Shaping a nanobody against a putative zinc ribbon protein

The target is a putative zinc ribbon domain-containing protein from unclassified Bacteroidota, or possibly one domain of it. The binding site combines a partly hydrophobic helical surface with neighboring loops.

Target sequence: MEKQICQSCGITLTEENKGLNADKSQNEEYCHYCFNYGEFTEPKMTLDLQIKKLSEMAISNFNLSEDEALTMAKKTLPKLKRWQH

Starting nanobody sequence: QVQLVESGGGLVQAGGTLKLSCAASGSSVRNLGMAWYRQAPGKQRELVASINTRGNILYADSVKGRFTISKDNAENTLYLRMNSLKPEDTAVYYCKALTIENDLMAEYWGQGTQVTVSS

The predicted pose of the binder on its target:
């Protein structure tokens, strides 16, 4: 079964962390940390900043080197819908 | 899949002590970044304490010196020992875990345990 991931930050989507559309229905592409009530919570976020943010979270929570965390983020995030085109 | 089950909540008088447990299954707690959060009625969920996979610990200022977070790898359980409880500590307490699987970050939450501190 293919896992759904937030198309902005890359976290795995669950029934509890999905964002909301403007009509308060669940959004199936973005988590509530990135998207709520039909709008991005950080509309000026960039791919480079999102890479830095994910890398810092991985370093602080896990036993990853800076290079390992950046490699993970640079492998995952550019493919996401928000950051394409 | 990681599952988290909290226990140990209850009703206690101000000044009392409680110890919360979060039993994990599906992964070893040594490989999880873990935390306790709490949510009081009408408030946003807030971080109480965290412990990363290296063993580094952070506490919210409101609980420093009163609460202690710890892991037990043998029991695969996260703990929160709460001393000198105040009515302001009344909340549902949630266990959170973070994993990295195949370069994807995933979060897991327990269902929560109620802590009520009477004055």
């Amino acid at each position: 079964m293919e896992k759904q991931i937030c198309q902005s930050c890359g976290i795995t989507l669950t029934e509890e962390n999905k964002g909301l559309n403007a009509d308060k229905s669940q959004n199936e592409e973005y988590c509530h940390y990135c998207f709520n009530y039909g709008e991005f919570t950080e509309p000026k976020m960039t791919l480079d900043l999102q890479i830095k943010k994910l890398s810092e979270m991985a370093i602080s929570n896990f036993n990853l080197s800076e290079d390992e965390a950046l490699t993970m983020a640079k492998k995952t995030l550019p493919k996401l819908k928000r950051w394409q085109h | 899949q990681v599952q988290l089950v909290e226990s140990g909540g209850g009703l206690v008088q101000a000044g009392g002590t409680l110890k919360l447990s979060c039993a994990a299954s599906g992964s070893s707690v040594r490989n999880l970044g873990m935390a306790w959060y709490r949510q009081a009625p009408g408030k946003q969920r807030e971080l109480v304490a965290s412990i990363n996979t290296r063993g580094n610990i952070l506490y919210a200022d409101s609980v420093k010196g009163r609460f202690t977070i710890s892991k037990d790898n043998a029991e695969n359980t996260l703990y929160l020992r709460m001393n000198s409880l105040k009515p302001e500590d009344t909340a549902v307490y949630y266990c959170k875990a973070l994993t990295i699987e195949n370069d994807l970050m995933a979060e897991y939450w327990g269902q929560g345990t109620q802590v009520t501190v009477s004055s």

Numbering runs sequentially along each chain, without an antibody scheme. All structures and binding effects here are computed, not measured, and may be mistaken. Each round alters the template, the best design so far, and is judged against it. Substitutions always refer to nanobody residues.

Do Leu98 to Val and Ile100 to Ser compromise recognition of the target? Yes, predicted recognition suffers greatly. In the template, both CDR3 residues rest on the target's Phe62, with Leu98 also meeting its Asn61 and Ile100 its Met72. The variant yields no reliable complex, perhaps because smaller side chains cover this hydrophobic patch poorly.

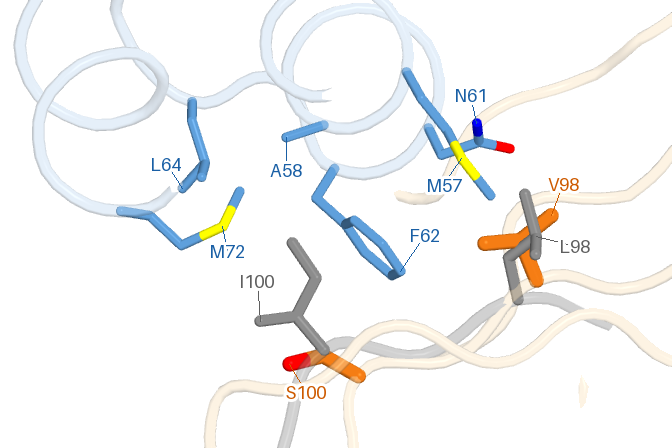
Leu98 to Val and Ile100 to Ser near the target's Asn61, Phe62 and Met72, with old side chains gray, new ones orange and target residues blue. Dashes in these pictures mark polar contacts in a single prediction; the text follows the consensus of the predictions, so the two can differ.

Is the nanobody a worse binder after Gly33 to Ile, Thr99 to Phe and Asp103 to Glu? Yes, it is predicted to bind worse. Ile33 in CDR1 gains contact with the target's Asn61 and Phe62, while Phe99 remains peripheral. Glu103 keeps the salt bridge to the target's Lys75 but leaves Met72 and Thr76. CDR2 also loses hydrogen bonds, possibly displaced by the bulky Ile33.

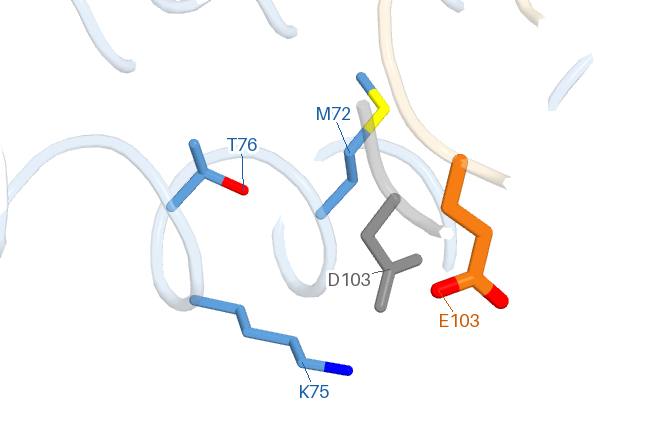
Asp103 to Glu beside the target's Met72, Lys75 and Thr76.

Does Leu98 to Pro weaken or strengthen the grip on the target? It weakens the predicted grip severely, leaving no dependable model of the complex. Proline probably cannot reach the target's Asn61 and Phe62 as leucine does, and its ring may distort the base of CDR3.

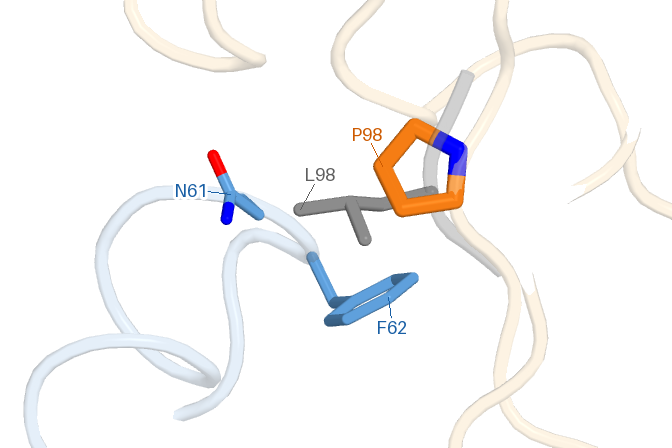
Leu98 to Pro beside the target's Asn61 and Phe62.

Does Thr53 to Leu impair recognition? Yes, modelled recognition declines. Thr53 in CDR2 hydrogen-bonds to the backbone of the target's Asn61 and Asn63. Leucine still touches the target's Phe62 but loses both bonds, suggesting that its extra length pushes the backbones apart.

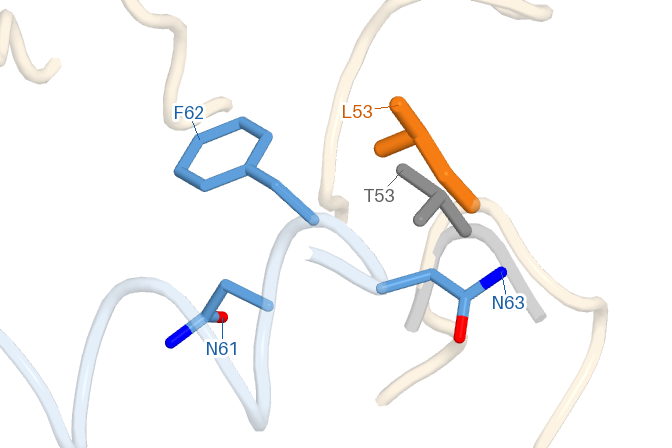
Thr53 to Leu near the target's Asn61, Phe62 and Asn63.

With Asn52 to Tyr and Leu98 to Ile, does the nanobody bind worse than the template? Yes, its expected binding is poorer. Tyr52 stays against the target's Asn61 but lacks asparagine's hydrogen bond to the backbone of Ser60. Ile98 retains the target's Phe62 and loses Asn61. Either loss could matter.

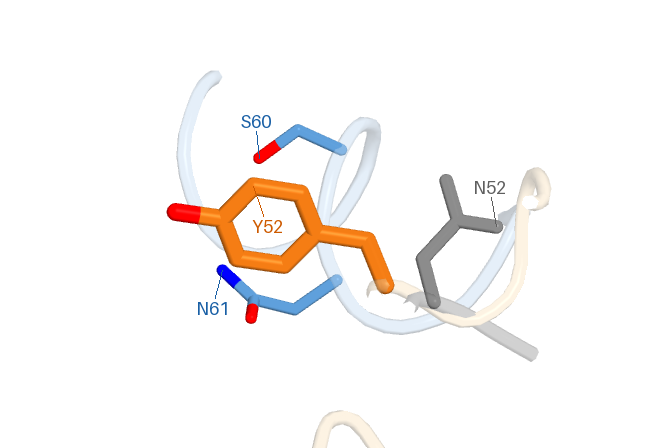
Asn52 to Tyr beside the target's Ser60 and Asn61.

Does Met105 to Ile loosen or tighten the grip? Neither, the computed grip is essentially unchanged. This CDR3 position keeps its backbone hydrogen bonds to the target's Thr12 and its contact with Met57, while trading Leu54 and Ala58 for Phe62. One set of hydrophobic contacts seems to offset the other.

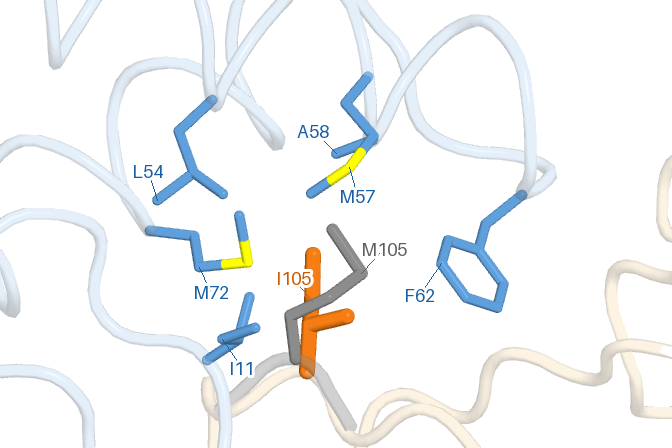
Met105 to Ile among the target's Leu54, Met57, Ala58 and Phe62.

Do Asn52 to Asp, Leu98 to Tyr and Glu107 to Ile compromise recognition? Yes, predicted recognition falls sharply, and the binder's placement becomes uncertain. Isoleucine cannot reproduce Glu107's hydrogen bonds to the target's Asn17 and Tyr33, and Asp52 lacks asparagine's side-chain donor. Tyr98 also brings a hydroxyl toward the target's Phe62, so no single cause stands out.

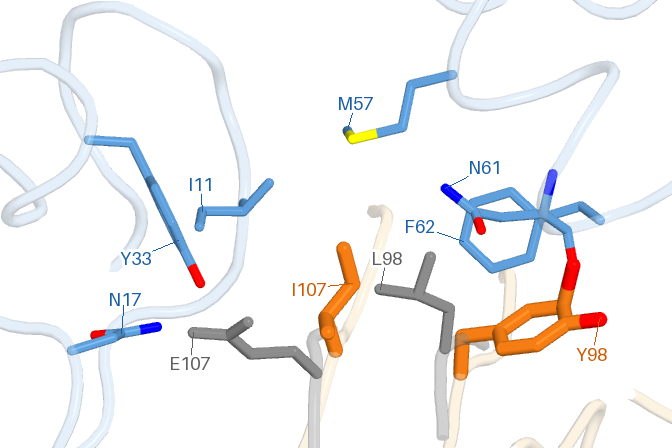
Glu107 to Ile and Leu98 to Tyr with the target's Asn17, Tyr33, Asn61 and Phe62.

Is binding worse after Leu98 to Phe and Asp103 to Tyr? No, it is predicted to be about the same. Phe98 keeps contact with the target's Phe62, and Tyr103 lies against Met72 and Lys75 without the salt bridge. The larger rings may compensate for this loss and others along CDR3.

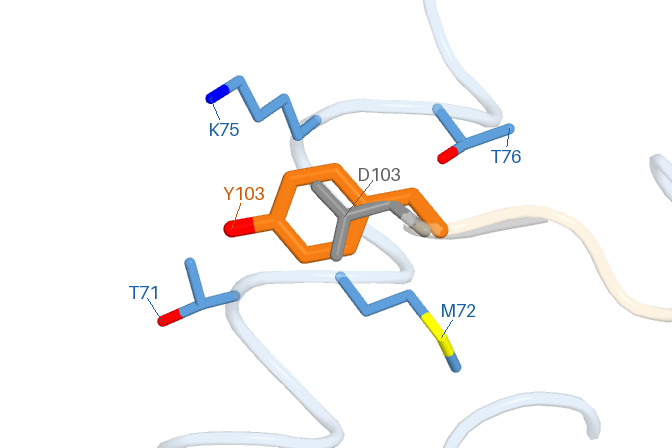
Asp103 to Tyr near the target's Met72, Lys75 and Thr76.

Does Ile100 to Leu weaken or strengthen the hold on the target? It strengthens the predicted hold. Leucine retains the target's Phe62 and Met72 and adds Leu64, so branching farther from the backbone seems to suit this hydrophobic cluster. The gain comes despite Glu101 losing its salt bridge to the target's Lys3. Leu100 enters the template.

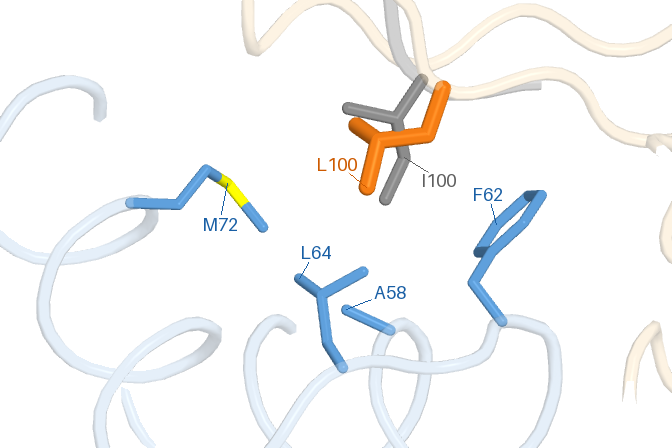
Ile100 to Leu among the target's Phe62, Leu64 and Met72.

Is recognition compromised by Asn52 to Thr and Asp103 to Glu? Yes, it worsens in the prediction. Glu103 preserves the contacts with the target's Met72 and Lys75, salt bridge included. The shorter Thr52 touches the target's Ser60 without hydrogen-bonding to it, which makes that substitution the likelier cause.

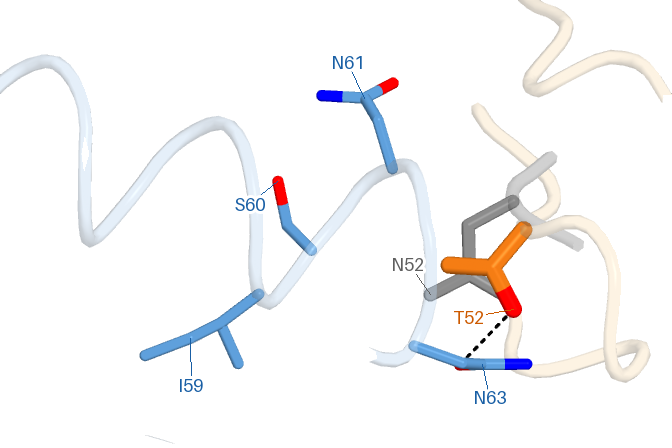
Asn52 to Thr near the target's Ser60 and Asn61.

Do Leu98 to Thr and Asp103 to Gly make a worse binder? Yes, modelled binding is weaker. Thr98 still meets the target's Asn61 and Phe62, though with less nonpolar surface. Gly103 gives up the salt bridge to the target's Lys75 and only grazes Met72, offering nothing in exchange.

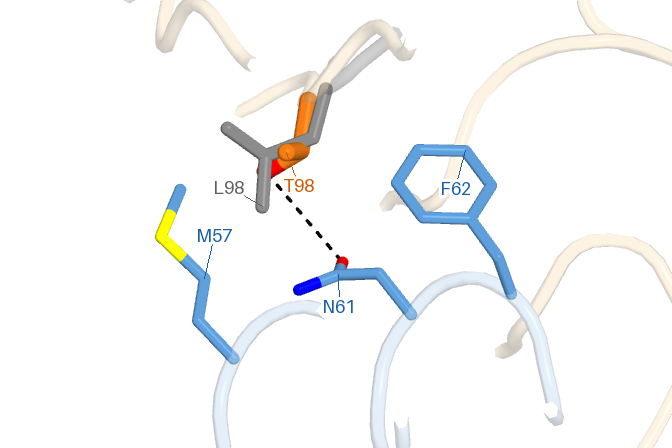
Leu98 to Thr near the target's Met57, Asn61 and Phe62.

Is the grip weakened or strengthened by Thr53 to Ser and Arg54 to Tyr? It is expected to weaken. Ser53 hydrogen-bonds to the target's Asn61 but, lacking threonine's methyl group, no longer leans on Phe62, and the bond to Asn63 disappears. Tyr54 adds the target's Phe62 to arginine's contact with Asn63, apparently without making up the difference.

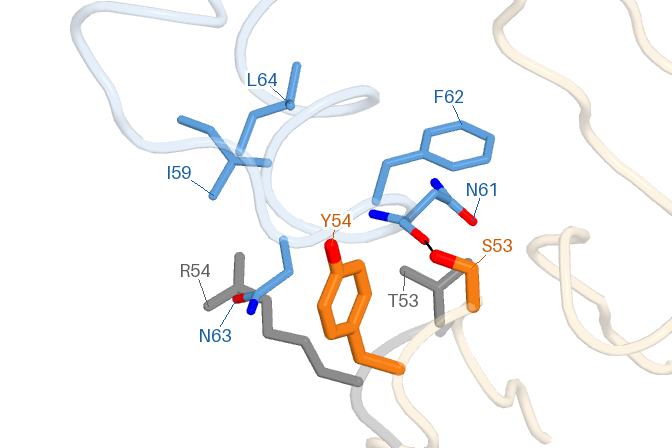
Thr53 to Ser and Arg54 to Tyr along the target's Asn61, Phe62 and Asn63.

Do Gly33 to Ala and Ala106 to Ser compromise recognition? No, predicted recognition improves. Both positions previously only skimmed the target. Ala33 now sets a methyl group against the target's Asn61 and Phe62, and Ser106 hydrogen-bonds to its Thr12. These small additions seem to outweigh a few contacts lost elsewhere, and both join the template.

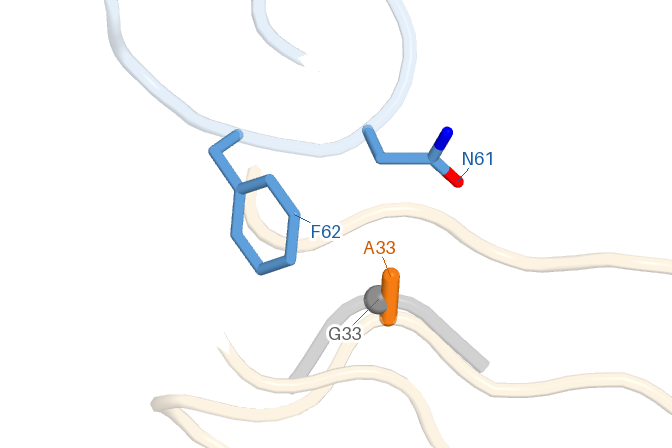
Gly33 to Ala beside the target's Asn61 and Phe62.

Is the nanobody a worse binder after Thr53 to Val, Leu104 to Ile and Met105 to Phe? No, it is predicted to bind better. Phe105 keeps the target's Leu54 and Met57, leaves Ile11, and adds Ala58, Phe62 and Met72. Val53, shaped like threonine, preserves the backbone bond to the target's Asn61 and the contact with Phe62. Ile104 retains the target's Ile5 but not Thr12. The ring's broad coverage plausibly helps, though it is never tested alone. All three are carried forward.

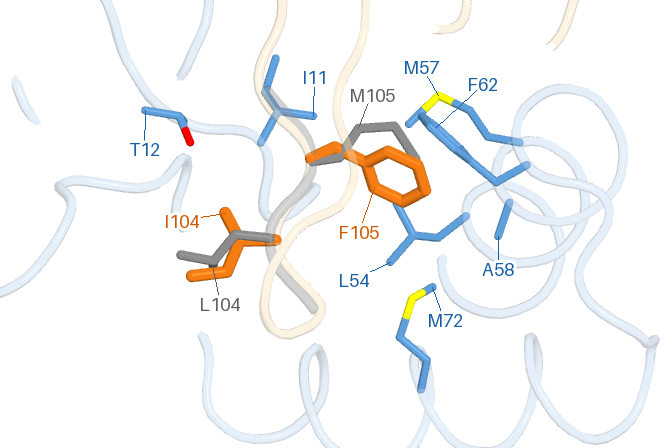
Met105 to Phe and Leu104 to Ile with the target's Thr12, Leu54, Met57, Ala58, Phe62 and Met72.

Do Leu98 to Gly, Thr99 to Val and Glu107 to Leu loosen or tighten the grip? They loosen the computed grip drastically. Leu98 spans the target's Met57, Asn61 and Phe62, whereas glycine merely brushes Phe62. Leu107 touches the target's Ile11 but forfeits the hydrogen bonds to Asn17 and Tyr33. Val99 stays marginal, so the other two substitutions probably explain the decline.

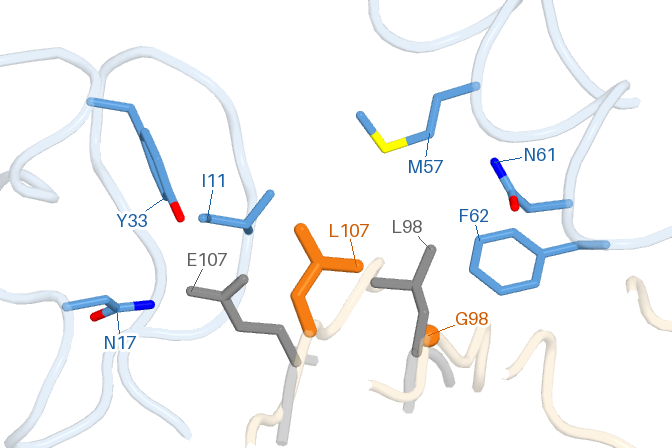
Glu107 to Leu and Leu98 to Gly near the target's Ile11, Asn17, Tyr33, Met57 and Phe62.

Does recognition suffer from Leu98 to Asn, Leu100 to Phe and Ser106 to Gln? Yes, heavily according to the prediction, which finds no trustworthy arrangement. Asn98 is polar where leucine covers the target's Met57 and Phe62. Phe100 may crowd the target's Leu64 and Met72, and Gln106 may overshoot its Thr12.

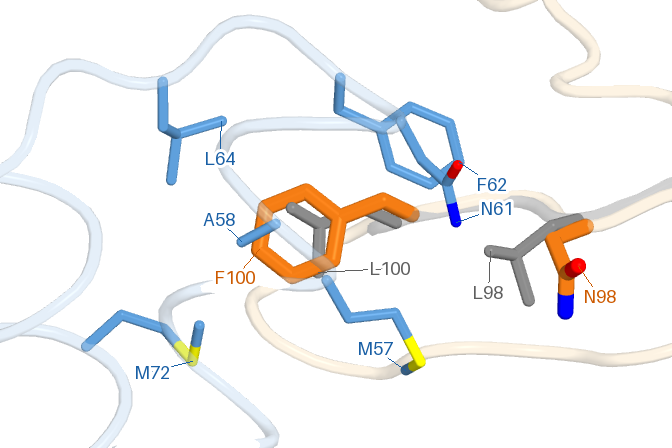
Leu100 to Phe and Leu98 to Asn near the target's Met57, Phe62, Leu64 and Met72.

Is binding worse after Leu98 to Met and Ile104 to Leu? Yes, predicted binding drops. Met98 keeps the target's Met57 and Phe62 but loses Asn61, while Leu104 touches the target's Ile5 just as isoleucine does. So small a change in contacts does not fully explain the result.

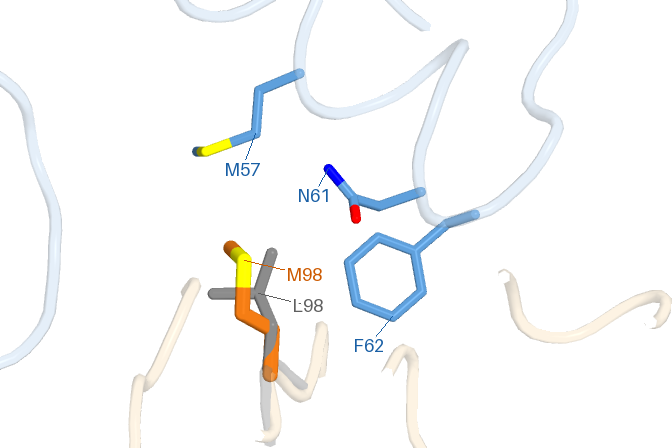
Leu98 to Met beside the target's Met57, Asn61 and Phe62.

The best design carries Ala33, Val53, Leu100, Ile104, Phe105 and Ser106, and is predicted to bind far better than the starting nanobody.

Final sequence: QVQLVESGGGLVQAGGTLKLSCAASGSSVRNLAMAWYRQAPGKQRELVASINVRGNILYADSVKGRFTISKDNAENTLYLRMNSLKPEDTAVYYCKALTLENDIFSEYWGQGTQVTVSS

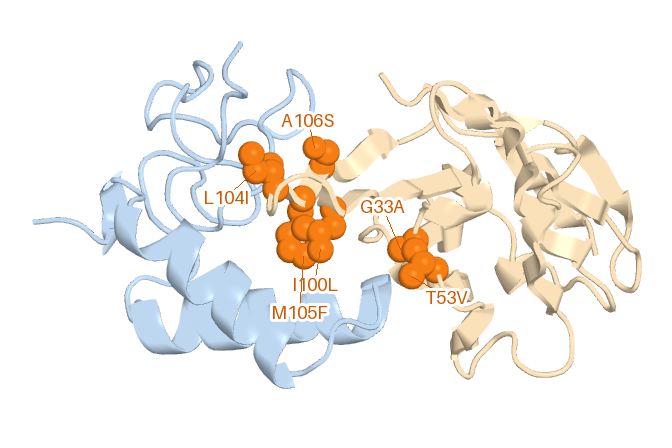
The final complex, with the target pale blue, the nanobody pale orange and the side chains that differ from the start as orange spheres.

The predictions favor hydrophobic coverage of the target's Phe62 and its neighbors Met57, Leu64 and Met72, supplied by the nanobody's Leu98, Leu100 and Phe105. Position 98 is the most clearly sensitive: only phenylalanine, paired with Tyr103, keeps pace with leucine. Near the target's Asn61, compact side chains fare best, with alanine at binder position 33 and a beta-branched valine or threonine at 53.

Around this core, the predictions favor hydrogen bonds from Asn52 to the target's Ser60, from Ser106 and the backbone of Phe105 to its Thr12, and from Glu107 to its Asn17 and Tyr33. Asp103 pairs with the target's Lys75, although tyrosine may serve instead. They disfavor proline at 98, leucine at 53 and, on the evidence of combined substitutions, small or polar residues at 98 and 100 or replacements that strip the hydrogen bonds from 52 and 107.